# Fitting a nanobody to carbon monoxide dehydrogenase subunit G

A methionine on a helix, with leucines and a lysine nearby, marked the site on carbon monoxide dehydrogenase subunit G from Paracoccaceae. The binder was a 119-residue nanobody. All structures, and all judgments of stronger, weaker or unchanged binding, were computed rather than measured.

Target: MNLTTRTRLDDCPADIYARLSDPARLAHLNDSMQVIPTDPDAWTVKAQMNGADVEADLVCTVREAPDRLIYQATAQGLVITLEFVLSEEGDGTDLTVVLDFAGASMKGKMLMQGLKLMAPKMQTGLDKMVYKLARPT

Starting binder: QVQLVESGGGLVQPGGSLRLSCAASGSISSIYLMGWYRQAPGEQRESVASMIFPVLVDYADSVKGRFTISRDNAKNTVALQMNSLKPEDTAVYYCHARALEGEEDVDYWGQGTQVTVSS

Co-folded model of the target and the binder:
């Protein structure tokens, strides 16, 4: 399952890349979210969703400053890939964000079927996440 | 082969609360979604709340903030807490489950429970 957001931002690619390269900023998405470094370019992300504790392992797999950044997360039998592509557009930036979900286990495949049913809400969630993470605190 | 048994319907005054419960039995390991639909007389059946296991939830706009879906993993039970009930919430409420059996989605339904909100 693949979702894409494209947006134009006023800041230059280097400034936006710097914000997106800091996973600690994920804590701004949800008051219960904790981002815990585990190794260079690796984190554990913990949150509470709908009364349940959830946990993901997050790694940065590609750093091509200021143009491209890729994260991969694993949670609940899903593999989640988040790709940021930045290009200069006038004095600002065109940002393309691709969010990909794949089922790595039978349980992950079952969750994938459910996520497809919620695709419009997942798209809204991606748009909101990009808005929050790409802008200044 | 999934059976769904609802409970908890009834008559309540506006502003009141009810808690619906749905127990799933049978071949439940392939269930990935449980939820609630409702149907008022002369209307189409509509989704009220759904839970994609283990943590993703979705609500109809008309019930958001008033209704809460939850799961009791120990009993394979999904509950709907309905607060601040309005006359327009009057309907038959159906438990719904969706399972992935092979490569196909299969839907299961309960018999329904009446909820009546009347002054």
């Amino acid at each position: 399952m693949n979702l894409t957001t494209r947006t134009r931002l006023d800041d230059c690619p280097a400034d936006i890349y710097a914000r997106l390269s800091d996973p600690a900023r994920l804590a701004h998405l949800n008051d219960s979210m904790q981002v815990i470094p585990t190794d260079p370019d690796a984190w554990t992300v913990k949150a509470q969703m709908n009364g349940a504790d959830v946990e993901a392992d997050l790694v940065c797999t590609v750093r091509e400053a200021p143009d491209r950044l890729i994260y991969q997360a694993t949670a609940q039998g899903l593999v989640i890939t988040l790709e940021f592509v930045l290009s200069e557009e006038g004095d600002g930036t065109d940002l393309t964000v691709v969010l990909d979900f794949a089922g790595a286990s039978m349980k992950g495949k079952m969750l994938m079927q459910g996520l497809k049913l919620m695709a419009p809400k997942m798209q809204t969630g991606l748009d909101k996440m990009v808005y929050k993470l790409a802008r200044p605190t | 082969q999934v059976q769904l048994v609802e409970s908890g319907g009834g008559l309540v005054q506006p502003g009141g609360s009810l808690r619906l419960s749905c127990a799933a039995s049978g071949s439940i390991s392939s269930i990935y979604l449980m939820g609630w639909y409702r149907q008022a007389p002369g209307e189409q059946r509509e989704s009220v709340a759904s839970m994609i296991f283990p943590v993703l939830v979705d609500y109809a706009d008309s019930v958001k903030g008033r209704f809460t879906i939850s799961r009791d993993n120990a009993k394979n039970t999904v509950a709907l807490q309905m607060n601040s009930l309005k006359p327009e919430d009057t309907a038959v409420y159906y438990c719904h489950a969706r399972a992935l059996e092979g490569e196909e989605d299969v839907d299961y339904w309960g018999q329904g429970t009446q909820v009546t909100v009347s002054s």

Numbering is sequential along each chain, not by an antibody scheme. Each mutant was made from, and compared with, the parent, the best design so far.

## 1. Ser30Thr, Leu56Ile, Val57Arg

In the binder's CDR1, Ser30 grazed target Met110; in CDR2, Leu56 rested on target Leu115 and Val57 on target Asn50. The mutant lost predicted affinity. No reliable pose emerged to explain why.

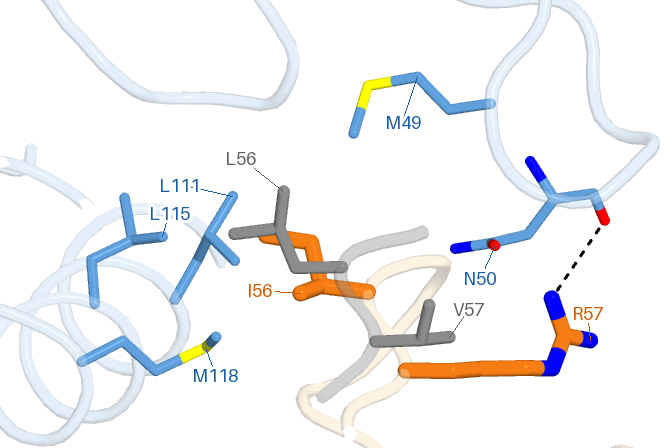
Leu56Ile and Val57Arg, old side chains gray and new orange, with target Asn50, Leu115 and Met118 in blue. The close-ups each come from a single predicted structure, whose polar contacts are dashed; the text follows the consensus of the predictions, so the two can differ.

## 2. Tyr32Met, Val55His, Leu56Ile

Binder Tyr32 covered target Met110, Gln113 and Gly114. Binder Val55 met target Met49 and Val54, its backbone hydrogen-bonding to target Asn50, while binder Leu56 touched target Leu115. This mutant was expected to bind less avidly than the parent. Its placement was uncertain, but polar histidine may have suited that nonpolar patch poorly.

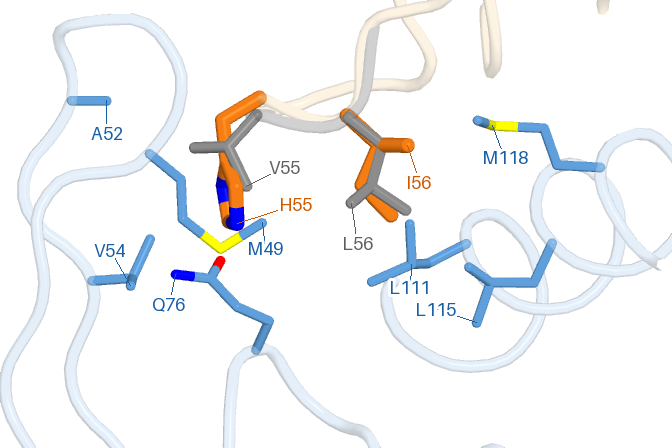
Leu56Ile and Val55His laid onto the parent's pose, near target Met49, Val54 and Leu115.

## 3. Ile31Phe, Ile52Val, Val55Leu

On the binder, Ile31 brushed target Met110, Ile52 lay against target Gly114 and Met118, and Val55 faced the target's strands at Met49 and Val54. Once mutated, the binder was predicted to grip more tightly, and it became the parent.

Its Val52 added target Leu111 and Leu115, Leu55 moved to target Leu115, and Phe31 stayed peripheral. Binder Phe53 gained target Ala52, while binder Pro54 met target Val54 and took over the backbone bond to target Asn50. Broader hydrophobic packing apparently outweighed losing binder Asp58's salt bridge to target Lys121 and binder Leu100's contact with target Gln113.

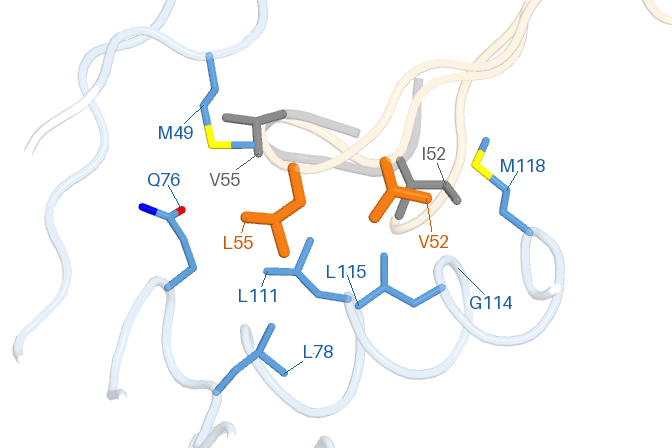
Val55Leu and Ile52Val near target Leu111, Leu115 and Met118, with the old binder laid onto the new pose.

## 4. Phe31Leu, Tyr32Asp, Leu56Met

Binder Phe31 skimmed target Met110, which binder Tyr32 covered, and binder Leu56 now spanned target Leu115, Met118, Lys121 and Met122. For this combination, computed binding got worse. Binder Met56 kept those partners and Leu31 gained target Lys107 and Leu111, but Asp32 hardly reached the target and Leu55 left target Leu115. Trading a ring for a short, charged side chain was a plausible cause.

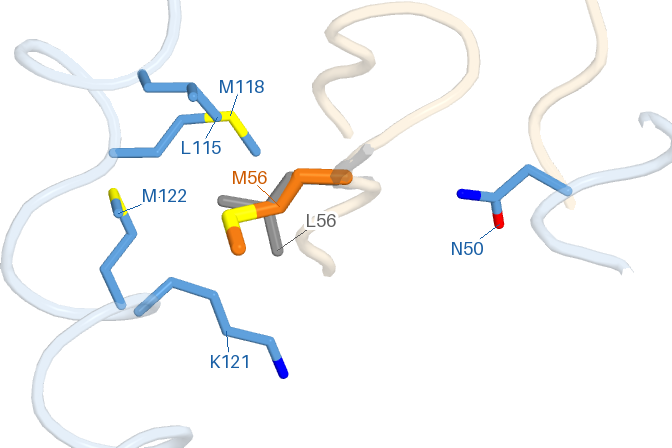
Leu56Met beside target Leu115, Met118, Lys121 and Met122.

## 5. Ser30Gly, Leu33Pro, Asp58Ser

On the binder, Ser30 grazed target Met110, Leu33 brushed target Leu117 and Met118, and Asp58 leaned on target Met118 and Lys121. The set amounted to a neutral change in predicted binding and was not kept. Binder Pro33 settled on target Leu117, Ser58 largely withdrew, and Tyr32 exchanged target Gln113 and Gly114 for Leu111. Gains and losses may have cancelled.

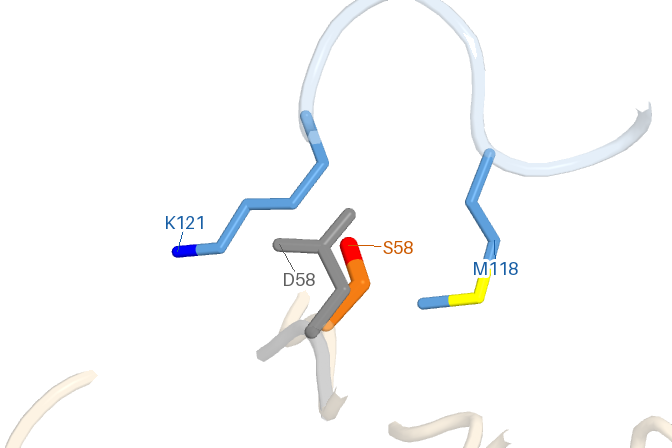
Asp58Ser beside target Met118 and Lys121.

## 6. Leu33Ile, Ser50Trp, Phe53Leu

Binder Leu33 and Ser50 only just reached target Met118, while binder Phe53 rested on target Ala52. Binding was assessed, and the result was a large predicted loss. No dependable pose was found; tryptophan may have been too bulky to replace serine.

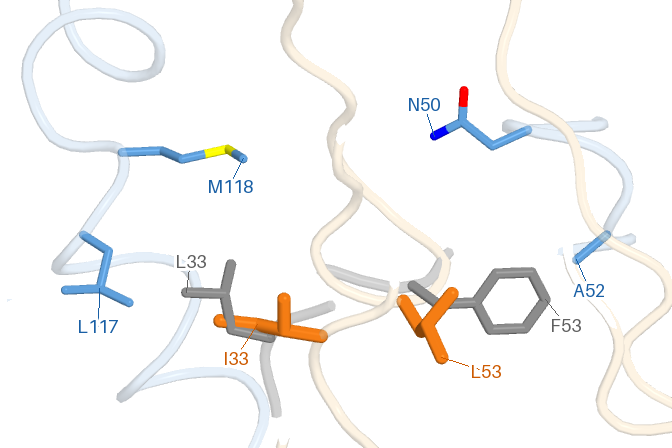
Phe53Leu and Leu33Ile near target Ala52, Leu117 and Met118.

## 7. Ser29Phe, Tyr32His, Leu56Ile

On the binder, Ser29 skimmed target Met110, Tyr32 covered it, and Leu56 stretched from target Leu115 to Met122. Predicted affinity dropped sharply, and the pose was unresolved. Leu56Ile had now appeared in three losses, though never alone, so it could not be singled out.

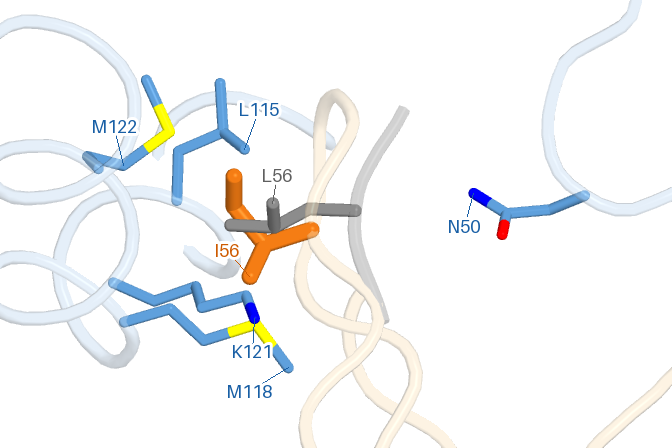
Leu56Ile laid onto the parent's pose, near target Leu115, Met118 and Met122.

## 8. Tyr32Phe, Ser50Ile

Binder Tyr32 lay over target Met110, Gln113 and Gly114, and binder Ser50 grazed target Met118. The mutant was expected to bind about as avidly as the parent, which was retained. Binder Phe32 kept the same partners, suggesting that the ring mattered more than the hydroxyl. Binder Ile50 pressed on target Met118 without evident benefit.

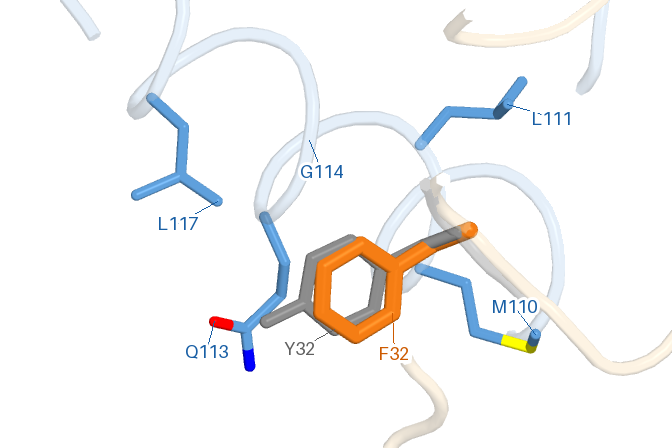
Tyr32Phe against target Met110, Gln113 and Gly114.

## 9. Phe53Met, Leu55Gly, Arg98Tyr

On the binder, Phe53 touched target Ala52, Leu55 met target Leu115, and Arg98 in CDR3 brushed target Leu117. With these mutations made, the modelled grip was far looser. The binder could not be placed reliably, but glycine probably removed packing and slackened CDR2.

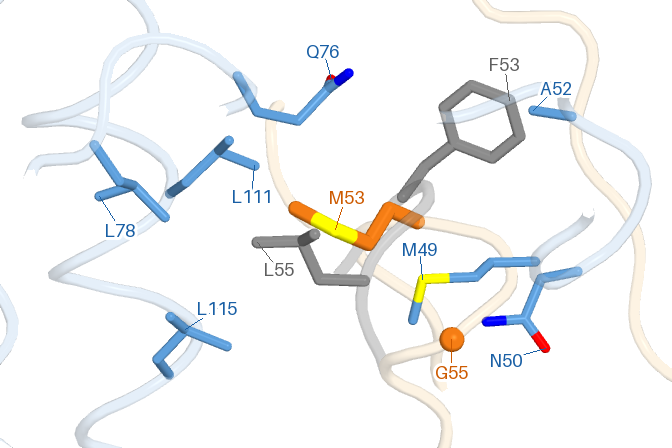
Leu55Gly and Phe53Met laid onto the parent's pose, near target Ala52 and Leu115.

## 10. Leu33Tyr, Ser50Phe

Binder Leu33 lightly touched target Leu117 and, like binder Ser50, target Met118. When it came to this pair, predicted binding got much worse. No trustworthy structure resulted, although two new rings near one methionine might have crowded each other.

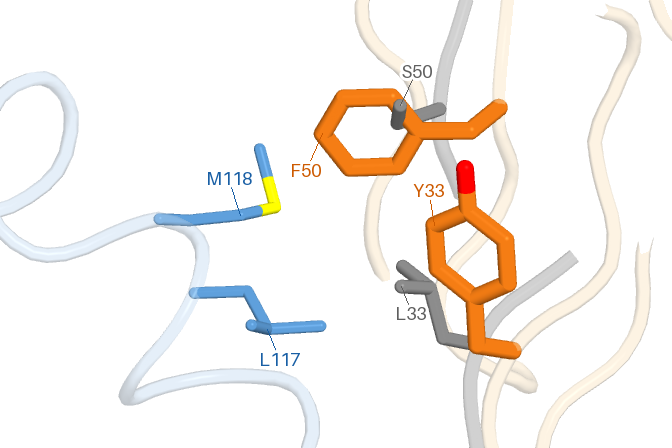
Leu33Tyr and Ser50Phe beside target Leu117 and Met118.

## 11. Leu56Arg, Val57Leu, Arg98Lys

On the binder, Leu56 sat among target Leu115, Met118, Lys121 and Met122, Val57 met target Asn50, and Arg98 skimmed target Leu117. This was a severe downgrade to computed binding. The pose was uncertain, but arginine plausibly brought unwelcome positive charge into a greasy patch beside a lysine.

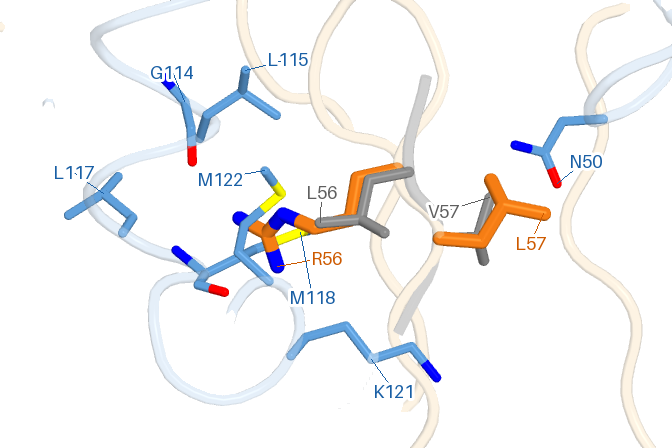
Leu56Arg and Val57Leu laid onto the parent's pose, near target Asn50, Met118 and Lys121.

## 12. Val52Ile, Phe53Trp, Val57Trp

Binder Val52 nestled against target Leu111, Gly114, Leu115 and Met118; binder Phe53 and Val57 met target Ala52 and Asn50, respectively. The binding calculation returned a heavy loss relative to the parent, with no credible pose. All three side chains grew, perhaps beyond the room available to CDR2.

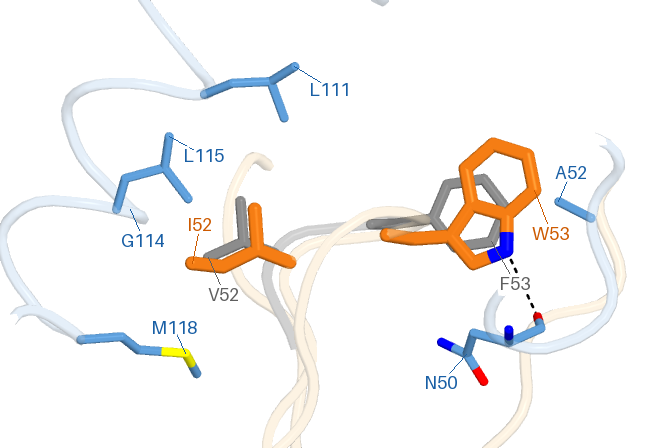
Val52Ile and Phe53Trp near target Ala52, Gly114 and Leu115.

## 13. Leu56Val, Asp105Asn

Binder Leu56 contacted target Leu115, Met118, Lys121 and Met122, whereas Asp105 in CDR3 had no lasting partner. Predicted affinity rose, and both mutations were carried forward. Binder Val56 gave up only target Leu115, and binder Asn105 brushed target Gln113. A more compact side chain or the removal of a charge may have helped; the contacts did not settle it.

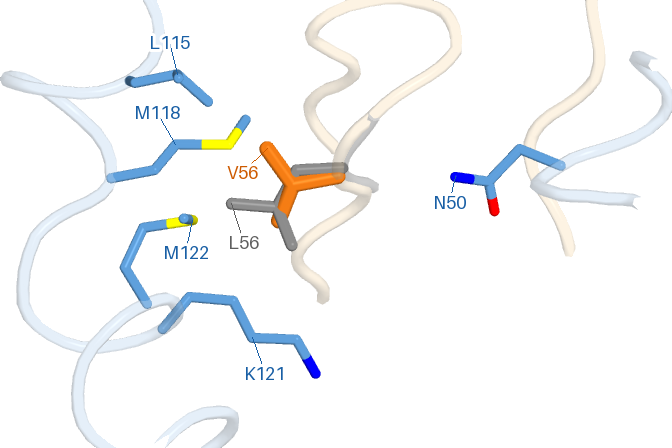
Leu56Val beside target Leu115, Met118, Lys121 and Met122.

## 14. Pro54Trp, Arg98Gln

Binder Pro54 hydrogen-bonded through its backbone to target Asn50 and fitted against target Ala52, Val54 and Gln76; binder Arg98 grazed target Leu117. The mutant was expected to bind far less avidly than the parent. It had no reliable pose, but proline's rigid ring may have been holding the backbone in position for that bond.

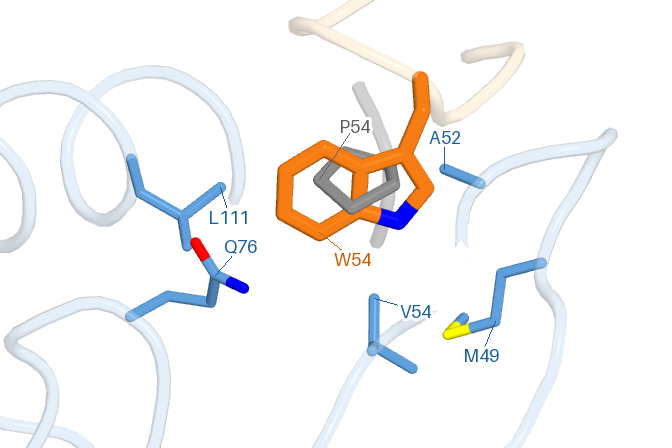
Pro54Trp near target Ala52, Val54 and Gln76.

## 15. Val57Ala, Arg98Lys, Val106Tyr

On the binder, Val57 rested on target Asn50, Arg98 skimmed target Leu117, and Val106 made no consistent contact. After these mutations, the predicted grip was tighter, and the mutant became the parent. Its Lys98 lay against target Leu117 and its Met51 reached target Asn50. Binder Ala57 only brushed target Asn50 and Lys121, and binder Tyr106 found no steady partner. The smaller alanine may have let CDR2 settle differently.

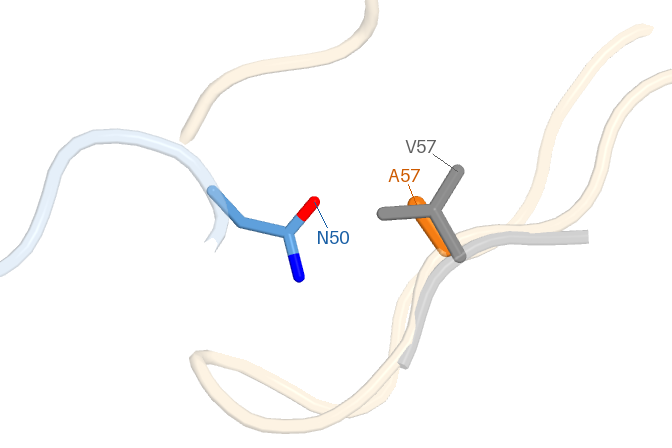
Val57Ala beside target Asn50.

## 16. Leu33Val, Ala57Pro, Asn105Ser

All three binder residues made glancing contacts: Leu33 with target Leu117 and Met118, Ala57 with target Asn50 and Lys121, and Asn105 with target Gln113. Here, modelled binding got much worse, and no clear pose remained. Proline, which restricts the backbone and lacks an amide hydrogen, may have distorted this part of CDR2.

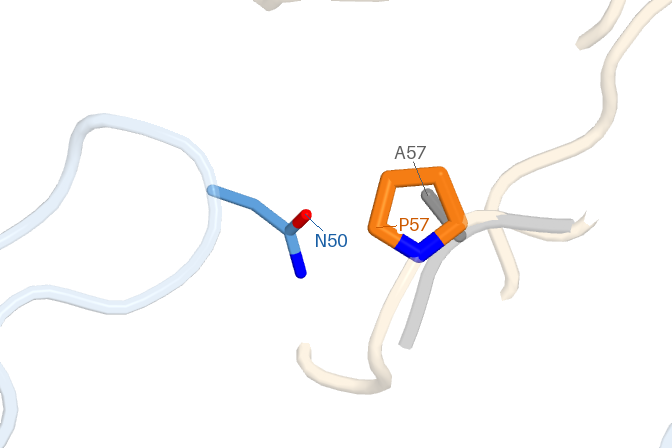
Ala57Pro laid onto the parent's pose, beside target Asn50.

## 17. Leu33Phe, Ser50Lys, Ala57Asp

Binder Leu33 and Ser50 sat at the fringe of target Met118, and binder Ala57 grazed target Asn50 and Lys121. The set was an upgrade to predicted binding and was kept. Binder Phe33 covered target Leu117 and Met118, and binder Lys50 also leaned on that methionine, which binder Val52 released. The ring and lysine's long hydrocarbon stem probably improved coverage of the helix. Binder Asp57 lightly touched target Asn50, Met118 and Lys121, with no salt bridge seen.

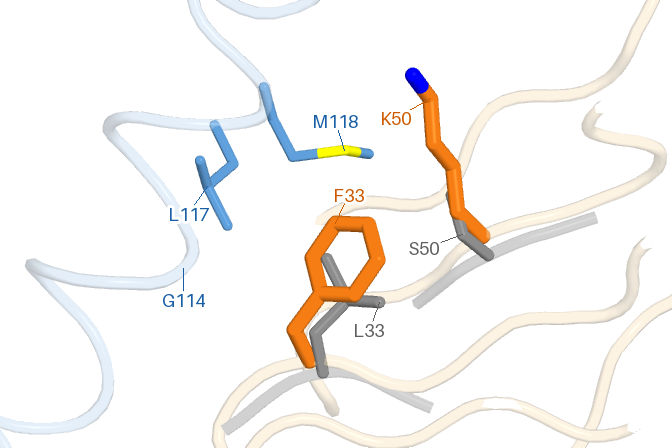
Leu33Phe and Ser50Lys near target Gly114, Leu117 and Met118.

## 18. Pro54Lys, Leu55Tyr, Asp57Ala

On the binder, Pro54 held the backbone bond to target Asn50, Leu55 met target Leu115, and Asp57 made only light contacts. When binding was computed, the result was a large loss, without a dependable pose. Alanine at binder position 57 had been tolerated earlier, so suspicion fell on the other two mutations.

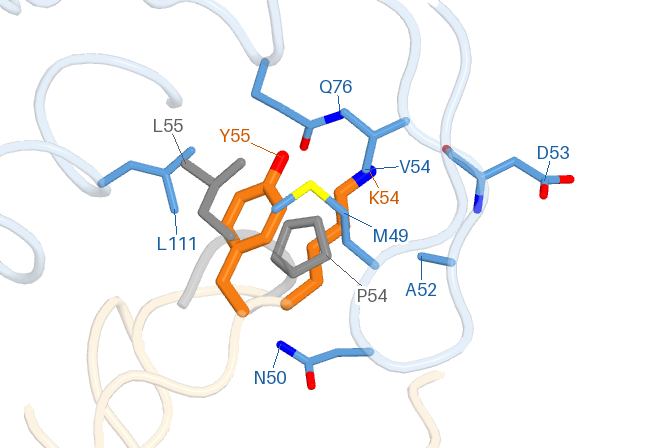
Pro54Lys and Leu55Tyr laid onto the parent's pose, near target Met49, Asn50 and Val54.

## What the predictions favored

Mutant 17 was the best overall, with a confidently modelled interface and far better predicted binding than the start.

Final binder: QVQLVESGGGLVQPGGSLRLSCAASGSISSFYFMGWYRQAPGEQRESVAKMVFPLVDDYADSVKGRFTISRDNAKNTVALQMNSLKPEDTAVYYCHAKALEGEENYDYWGQGTQVTVSS

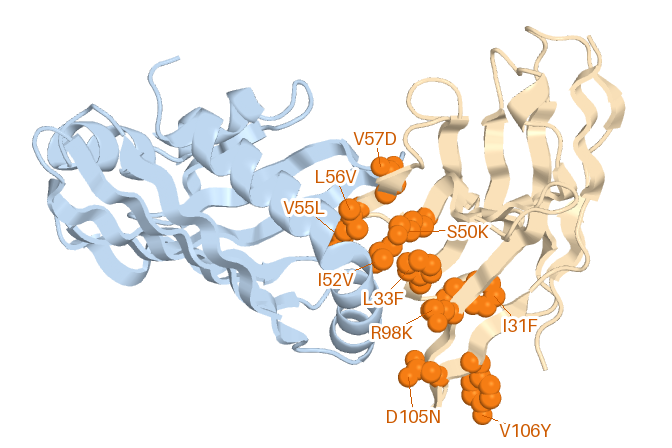
The final complex, target pale blue and binder pale orange, with side chains that differ from the start as orange spheres.

Because mutations always came in groups, preferences at single positions remained inferences. The predictions favored a hydrophobic CDR2 as the core of the interface. On the helical side, binder Val52 sat over target Gly114 and Leu115, Leu55 against target Leu115, and Val56 against target Met118, Lys121 and Met122. Binder Phe53 and Pro54 met the target's strands, with the proline's backbone bonded to target Asn50.

Around that core, they favored tyrosine or phenylalanine at binder position 32 over target Met110, and binder Phe33, Lys50 and Lys98 around target Leu117 and Met118. Short alanine or aspartate suited binder position 57.

They disfavored binders that replaced Phe53 or Pro54, or that carried a ring at 50, glycine or a ring at 55, isoleucine or arginine at 56, or proline or a large side chain at 57.